# Side-chain replacements in a minibinder against a DUF7673 protein

The target was a DUF7673 domain-containing protein from Gammaproteobacteria.

Target sequence: MTTQTPINDFIHQLTHHESLRVRRIQQGVPALQRLIAVAQGETHQAAHCRRFLLSLYNSFEWPFDMRRLRALDPDLQQAALAVIELDWAGHEIHTHLHGGDEIFQDFWERETPPLPETD

Starting binder sequence: SLERLYEFYSPEYDRLDAIIRAQVAAELGPDTEEARRREREEEERVARKLSPDARAAFYLYIERREEERRRQ

Backbone model:
Amino acid sequence: MTTQTPINDFIHQLTHHESLRVRRIQQGVPALQRLIAVAQGETHQAAHCRRFLLSLYNSFEWPFDMRRLRALDPDLQQAALAVIELDWAGHEIHTHLHGGDEIFQDFWERETPPLPETD
Amino acid sequence: SLERLYEFYSPEYDRLDAIIRAQVAAELGPDTEEARRREREEEERVARKLSPDARAAFYLYIERREEERRRQ
């Protein structure tokens, strides 16, 4: 029986990287839930959180001014950093949540300006 | 989505492909039907050791690699 040392080394490296990815998901999902809870409200911080989350969801339609993060409480700033790492973990940000599509579509509608009314 | 997982993993799978091809070629010579069969066997062995996300991306990587080979 031939030992497959380079293949085994590859599997060990990938397993290590996978462990980091799992940890980011484990830590990032609660941070995402925290930001979403704020984003559903009516405060100035809520609007900043909605725009931040929308930018992860669709950066082409929702470019984000990073200076908006300055307006968040420190715990929300830390949550935003954790959510950035979560976004690197190989899944679309909204798929980490039950009902995520509906949540992000609500944010999209709330941040979209209404069309001017015609007289 | 599977496409984002594919993009995340495909550089690693390019490297794995090179490792497997080199090891099989050293044993059986390059570019024979027997060598390609053995490469598939090694790939299946590796796939069984991968997490579900990594495995899904690996099968897509293999499928696209084989599709590309058929277009050439």
């Amino acid at each position: 029986m031939t030992t497959q040392t380079p293949i085994n080394d590859f599997i060990h490296q990938l397993t290590h990287h996978e462990s980091l990815r799992v940890r980011r998901i484990q830590q990032g999902v609660p941070a995402l839930q925290r930001l979403i809870a704020v984003a559903q409200g009516e405060t100035h911080q809520a609007a900043h959180c909605r725009r931040f989350l929308l930018s992860l969801y669709n950066s082409f339609e929702w470019p984000f001014d990073m200076r908006r993060l300055r307006a968040l409480d420190p715990d929300l700033q830390q949550a935003a950093l954790a959510v950035i790492e979560l976004d690197w973990a190989g899944h679309e940000i909204h798929t980490h949540l039950h009902g995520g599509d509906e949540i992000f579509q609500d944010f999209w509608e709330r941040e979209t300006p209404p069309l001017p009314e015609t007289d | 989505s599977l496409e984002r997982l594919y993009e995340f993993y495909s550089p690693e799978y390019d490297r794995l492909d090179a490792i497997i091809r080199a090891q099989v070629a050293a044993e059986l010579g390059p570019d024979t039907e027997e060598a390609r069969r053995r490469e598939r066997e090694e790939e299946e062995r590796v796939a069984r050791k991968l997490s579900p996300d990594a495995r899904a991306a690996f099968y897509l990587y293999i499928e696209r690699r084989e599709e590309e080979r058929r277009r050439q």

All structures and binding outcomes here came from computation, and none was measured.

## Trial 1: p.Arg4Met + p.Glu42Leu

Arg4, in the binder's first helix, formed a salt bridge with target Glu92 and a hydrogen bond to the backbone of Asp87. Binder Glu42, in the second helix, grazed target Gln4 and Ile7. The variant was predicted to bind about as tightly as the baseline, here the starting design, and was not kept.

Met4 lay against target His91, which binder Leu5 no longer touched, and Leu42 met target Ile7. New nonpolar contact may have offset the lost polar bonds.

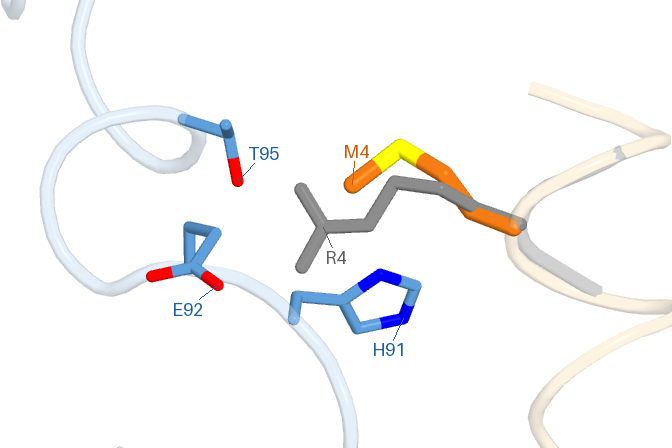
Replacement p.Arg4Met, with the old side chain (gray) overlaid on the pose of the new one (orange), near target His91, Glu92 and Thr95 (blue). In every panel, a dashed line is a polar contact in that particular model; the text follows the consensus of the predictions, so the two can differ.

## Trial 2: p.Arg4Tyr

An aromatic ring replaced binder Arg4, the partner of target Asp87 and Glu92. Computationally, this binder bound comparably to the baseline, which stayed in place.

Tyr4 rested on target Gly90, His91 and Glu92, suggesting that a broad ring could substitute for the charge pair.

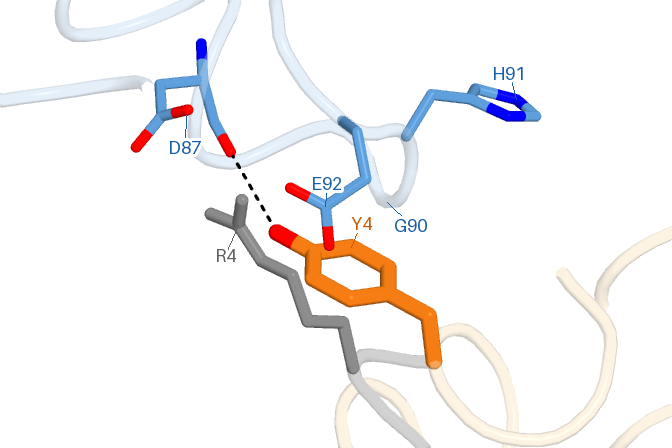
Replacement p.Arg4Tyr beside target Asp87, Gly90, His91 and Glu92.

## Trial 3: p.Ser1Tyr + p.Val46Ile

The binder's N-terminal Ser1 brushed target Gly90, while its second-helix Val46 sat against target Ile11. With both enlarged, the binder was expected to bind less readily, and the pair was dropped.

The variant could not be placed reliably on the target. Crowding was possible, but neither replacement could be singled out.

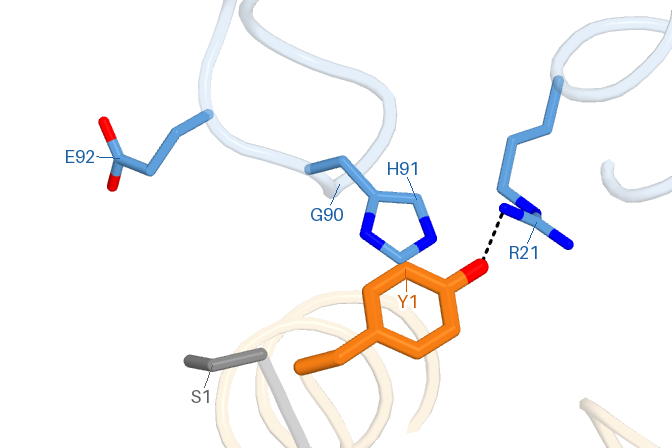
Replacement p.Ser1Tyr with target Arg21, Gly90, His91 and Glu92.

## Trial 4: p.Leu5Met + p.Phe8Trp

In the binder's first helix, Leu5 touched target His91 and Phe8 touched target Arg21. The double mutant was predicted to bind more avidly than the baseline and took its place.

Trp8 hydrogen-bonded to target His17 and nestled among His17, Leu20, Arg21, Arg24 and Ala89. Met5 also reached target Arg21, and binder Ser1 gained a backbone hydrogen bond with target His91. The indole, larger than a phenyl ring and able to donate a hydrogen bond, was a plausible cause, although this trial did not separate the replacements.

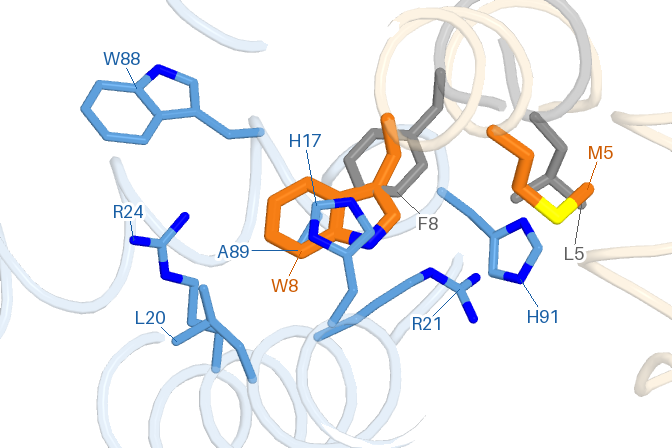
Replacements p.Leu5Met + p.Phe8Trp among target His17, Leu20, Arg21, Arg24, Trp88, Ala89 and His91.

## Trial 5: p.Trp8Phe + p.Glu12Gln

Binder Trp8 occupied the patch around target His17, and binder Glu12, one turn along, lay against target Phe10, Leu14 and His17. Taken together, the replacements gave weaker predicted binding than the baseline and were discarded.

Phe8 retained only target Arg21, while Gln12 touched target Phe10 and hydrogen-bonded to His17. That new bond apparently did not make up for the contacts lost at both positions.

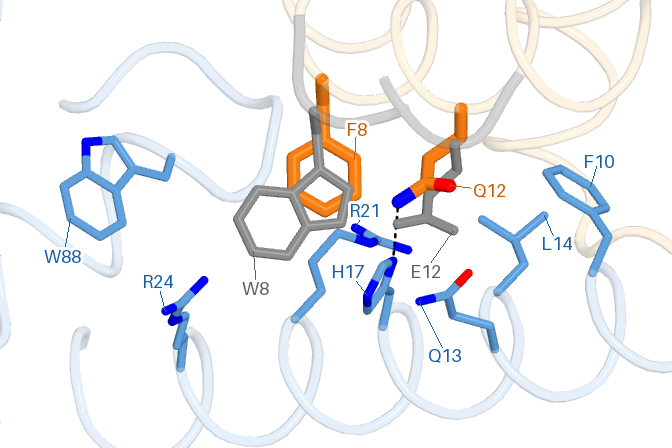
Replacements p.Trp8Phe + p.Glu12Gln with target Phe10, Gln13, Leu14, His17, Arg21, Arg24 and Trp88.

## Trial 6: p.Tyr13Val + p.Leu50Tyr

The binder's first-helix Tyr13 leaned on target Phe10, and its Leu50, in the loop after the second helix, just reached target Leu14. Computationally, the variant bound far less favorably than the baseline and was set aside.

No dependable binding geometry emerged. Valine may have been too short to reach target Phe10, or tyrosine too bulky for the loop.

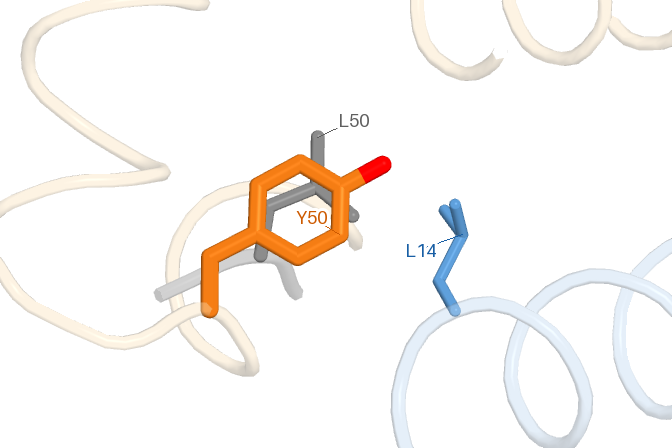
Replacement p.Leu50Tyr beside target Leu14.

## Trial 7: p.Tyr9Arg

Tyr9, in the binder's first helix, covered target Leu14, His17 and Glu18 and hydrogen-bonded to that glutamate. With arginine there, the binder was expected to bind far less readily, so Tyr9 stayed.

The modelled complex was too uncertain to assign contacts. Although arginine could in principle pair with target Glu18, the site probably depended on a flat ring that both packed and positioned a hydroxyl.

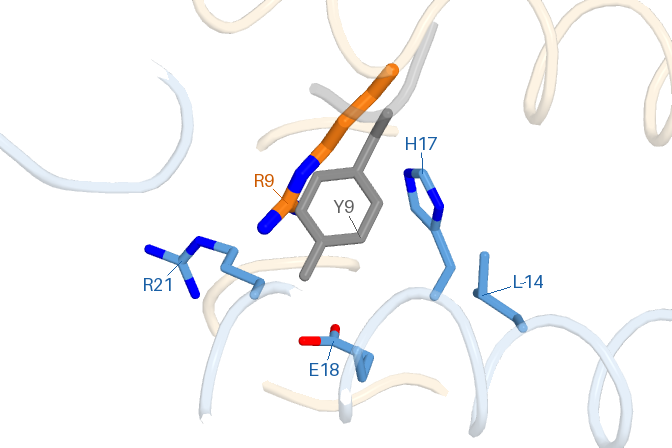
Replacement p.Tyr9Arg overlaid on the earlier pose, with target Leu14, His17, Glu18 and Arg21.

## Trial 8: p.Glu12Ala + p.Arg15Glu

Binder Glu12 spanned target Phe10, Leu14 and His17. Binder Arg15, on the same helix, touched target Phe10 and hydrogen-bonded to Gln13. The mutant was predicted to bind less avidly than the baseline and was not kept.

Ala12 reached only target Phe10, and Glu15 made no lasting contact. Reduced packing, the missing hydrogen bond to Gln13, or both could have been responsible.

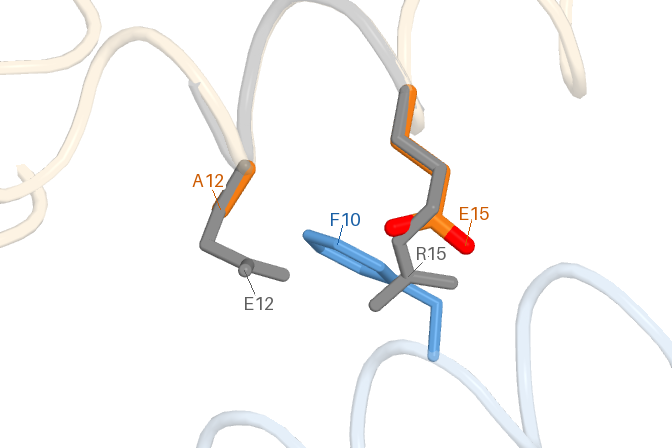
Replacements p.Glu12Ala + p.Arg15Glu near target Phe10, with the old binder overlaid on the new pose.

## Trial 9: p.Arg4Thr + p.Glu42Val

In this baseline, binder Arg4 formed salt bridges with target Asp87 and Glu92, and binder Glu42 rested on target Ile7. The variant was modelled as binding less tightly, leaving the baseline unchanged.

Thr4 touched only target Gly90, and Val42 skimmed target Gln4 and Ile7. These short, branched residues perhaps lacked the reach of those tolerated in trials 1 and 2, though their separate effects were unknown.

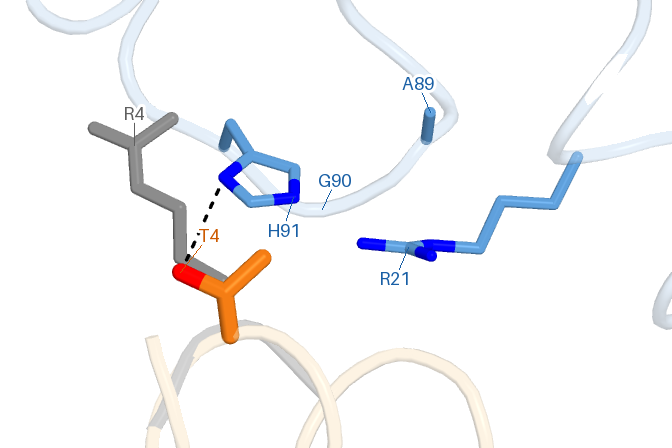
Replacement p.Arg4Thr near target Arg21, Ala89, Gly90 and His91, with the old binder superimposed.

## Trial 10: p.Trp8Phe

Binder Trp8, hydrogen-bonded to target His17, reverted to phenylalanine while Met5 remained. Computationally, this binder bound unfavorably compared with the baseline, so Trp8 was retained.

Phe8 contacted target Arg21, Ala89 and Gly90 but missed His17, Leu20 and Arg24. Binder Tyr9 also lost target His17. This isolated a benefit of tryptophan, probably arising from its wider surface and hydrogen bonding.

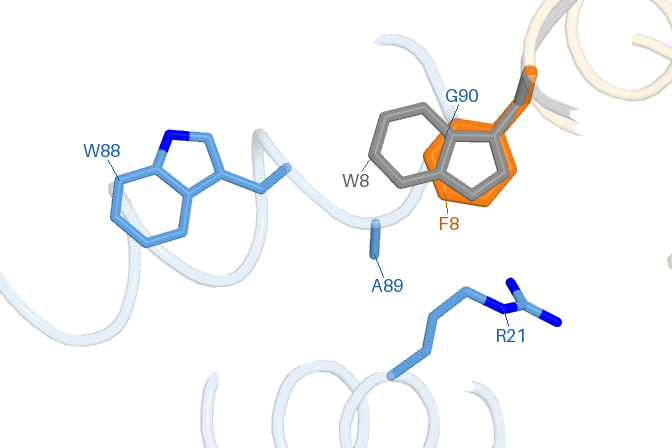
Replacement p.Trp8Phe near target Arg21, Trp88, Ala89 and Gly90, with the old binder superimposed.

## Trial 11: p.Ser1Asp + p.Trp8Tyr

Binder Ser1 shared a backbone hydrogen bond with target His91, and binder Trp8 stretched from target His17 to Ala89. Carrying both replacements, the binder was expected to bind less readily, and neither was adopted.

Asp1 hardly reached target Glu92, a like charge. Tyr8 made the same contacts as Phe8 in trial 10, suggesting that its hydroxyl could not stand in for the indole NH, although Asp1 may also have contributed.

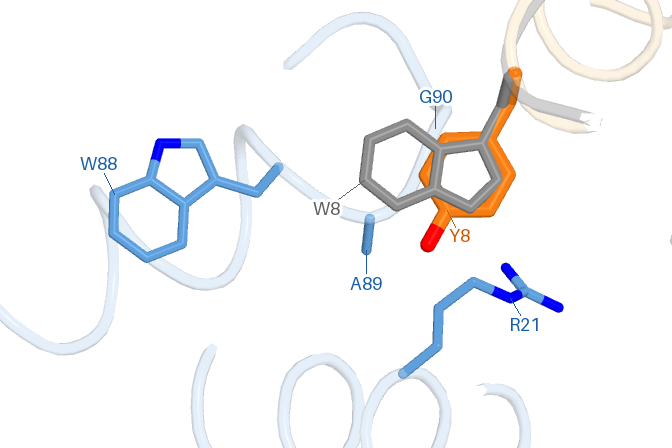
Replacement p.Trp8Tyr near target Arg21, Trp88, Ala89 and Gly90, with the old binder superimposed.

## Trial 12: p.Gln23Arg

Gln23, late in the binder's first helix, made glancing contact with target Thr3, Pro6 and Ile7. The mutant was predicted to bind more avidly and became the baseline.

Arg23 only brushed target Ile7. Binder Arg4 gained packing against target Glu92, while binder Ser1 and Asp53 lost their bonds to target His91 and Arg21, respectively. These contacts did not explain the improvement.

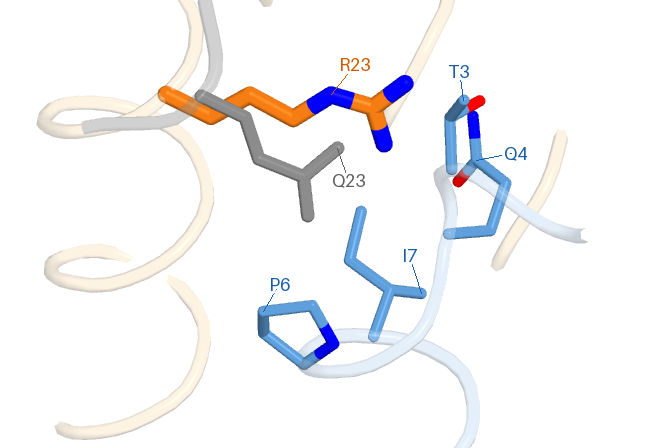
Replacement p.Gln23Arg beside target Thr3, Gln4, Pro6 and Ile7.

## Trial 13: p.Glu12Ile

A hydrophobic side chain replaced binder Glu12, which lay across target Phe10, Leu14 and His17. Taken alone, p.Glu12Ile left predicted binding about as tight as the baseline's and was not adopted.

Ile12 kept those partners and added target Gln13, but binder Arg15 lost target Phe10 and binder Lys49 lost target Ile11. Isoleucine's fit to this largely nonpolar patch may have been balanced by those losses.

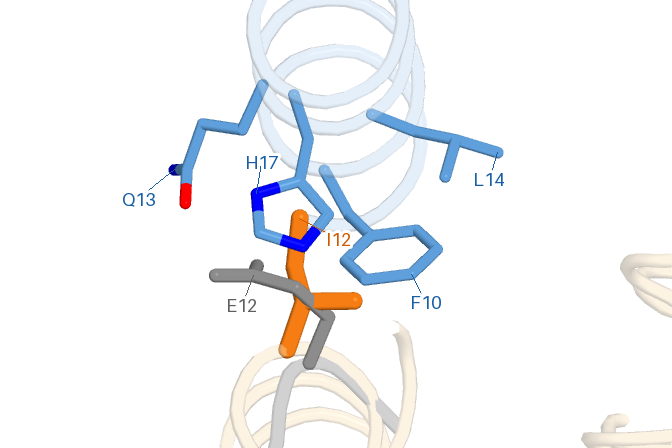
Replacement p.Glu12Ile against target Phe10, Gln13, Leu14 and His17.

## Trial 14: p.Glu12Ile + p.Leu50Met

The same replacement over target Phe10, Leu14 and His17 was paired with one at binder Leu50, which grazed target Ile11 and Leu14. Computationally, this binder bound favorably compared with the baseline, and both replacements were carried forward.

Ile12 packed as in trial 13, Met50 lightly touched target Phe10 and Leu14, and binder Asp53 regained its salt bridge with target Arg21. Since Ile12 alone had been neutral, Met50 seemed to matter, independently or in combination. Its flexibility may have helped the loop settle.

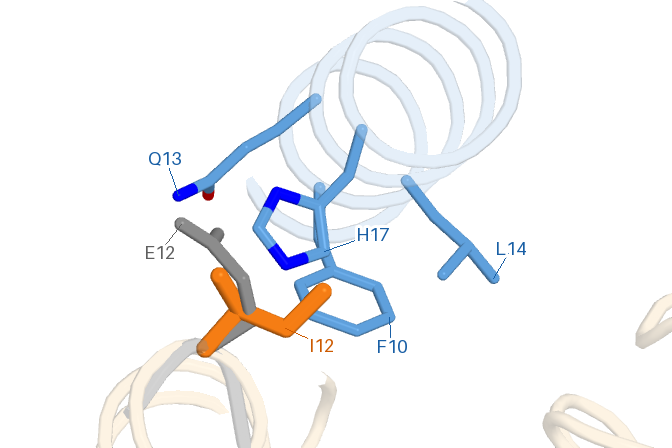
Replacement p.Glu12Ile in the double variant, with target Phe10, Gln13, Leu14 and His17.

## Trial 15: p.Ile20Val + p.Val46Leu

The binder's first-helix Ile20 had no persistent target contact in this baseline, and its Val46 rested on target Ile7. With both replaced, the binder was expected to bind less readily, and the pair was dropped.

Val20 grazed target Ile7 and Leu46 packed against it, while binder Lys49 lost target Ile11. Either size change could have disturbed the local fit.

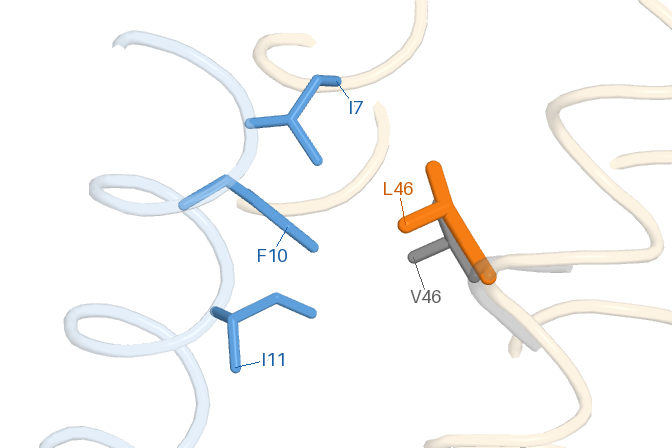
Replacement p.Val46Leu in the double variant, with target Ile7, Phe10 and Ile11.

## Trial 16: p.Val46Leu

Binder Val46, against target Ile7, was the only residue replaced. The mutant was predicted to bind less avidly than the baseline, so valine stayed.

Leu46 reached both target Ile7 and Ile11, and binder Lys49 again lost Ile11. That loss had been tolerated in trial 13, so crowding by the larger side chain seemed a likelier cause, consistent with trials 3 and 15.

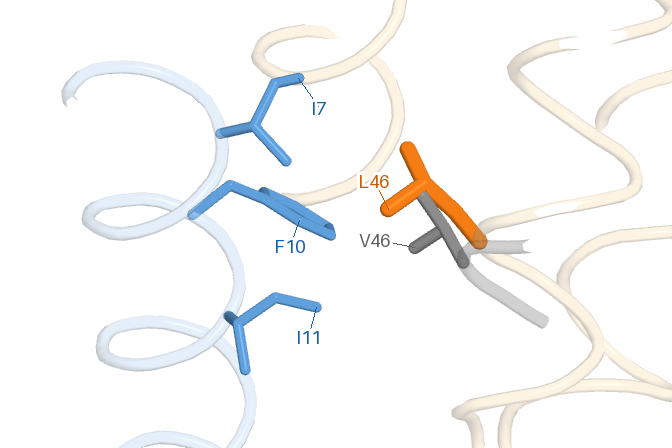
Replacement p.Val46Leu beside target Ile7, Phe10 and Ile11.

## Final design and target preferences

The best design came from trial 14 and carried p.Leu5Met + p.Phe8Trp + p.Glu12Ile + p.Gln23Arg + p.Leu50Met. It was predicted to bind far better than the start, with a confidently modelled interface.

Final binder sequence: SLERMYEWYSPIYDRLDAIIRARVAAELGPDTEEARRREREEEERVARKMSPDARAAFYLYIERREEERRRQ

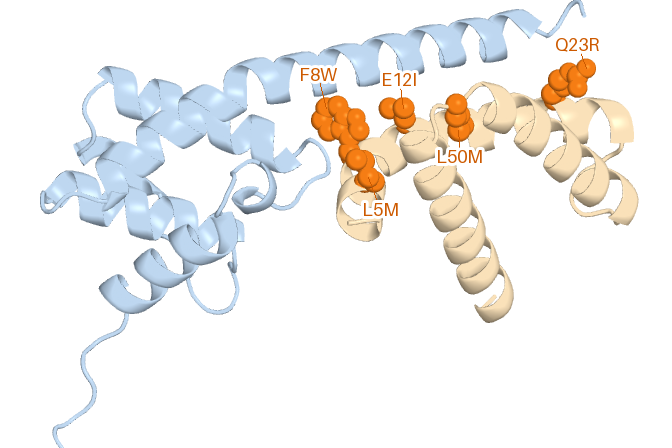
The final complex, with the target pale blue, the binder pale orange and the replaced side chains as orange spheres.

The predictions favored an interface carried by the binder's first helix, with tryptophan at 8 bonding to target His17 and tyrosine at 9 bonding to target Glu18. Binder Ile12, Tyr13 and Leu16 covered target Phe10, while binder Arg15 bonded to target Gln13. Binder position 4 accepted long or aromatic side chains near target His91 and Glu92. Binder Arg23 was favored, as was Met50 alongside Ile12, although neither Arg23 nor Met50 made much direct contact. Met5 was never tested alone.

The predictions disfavored a smaller ring at binder position 8, arginine at 9 and extra bulk at 46. On evidence from paired replacements only, they also argued against short side chains at 4, 12, 13 and 42, glutamate at 15 and tyrosine at 50.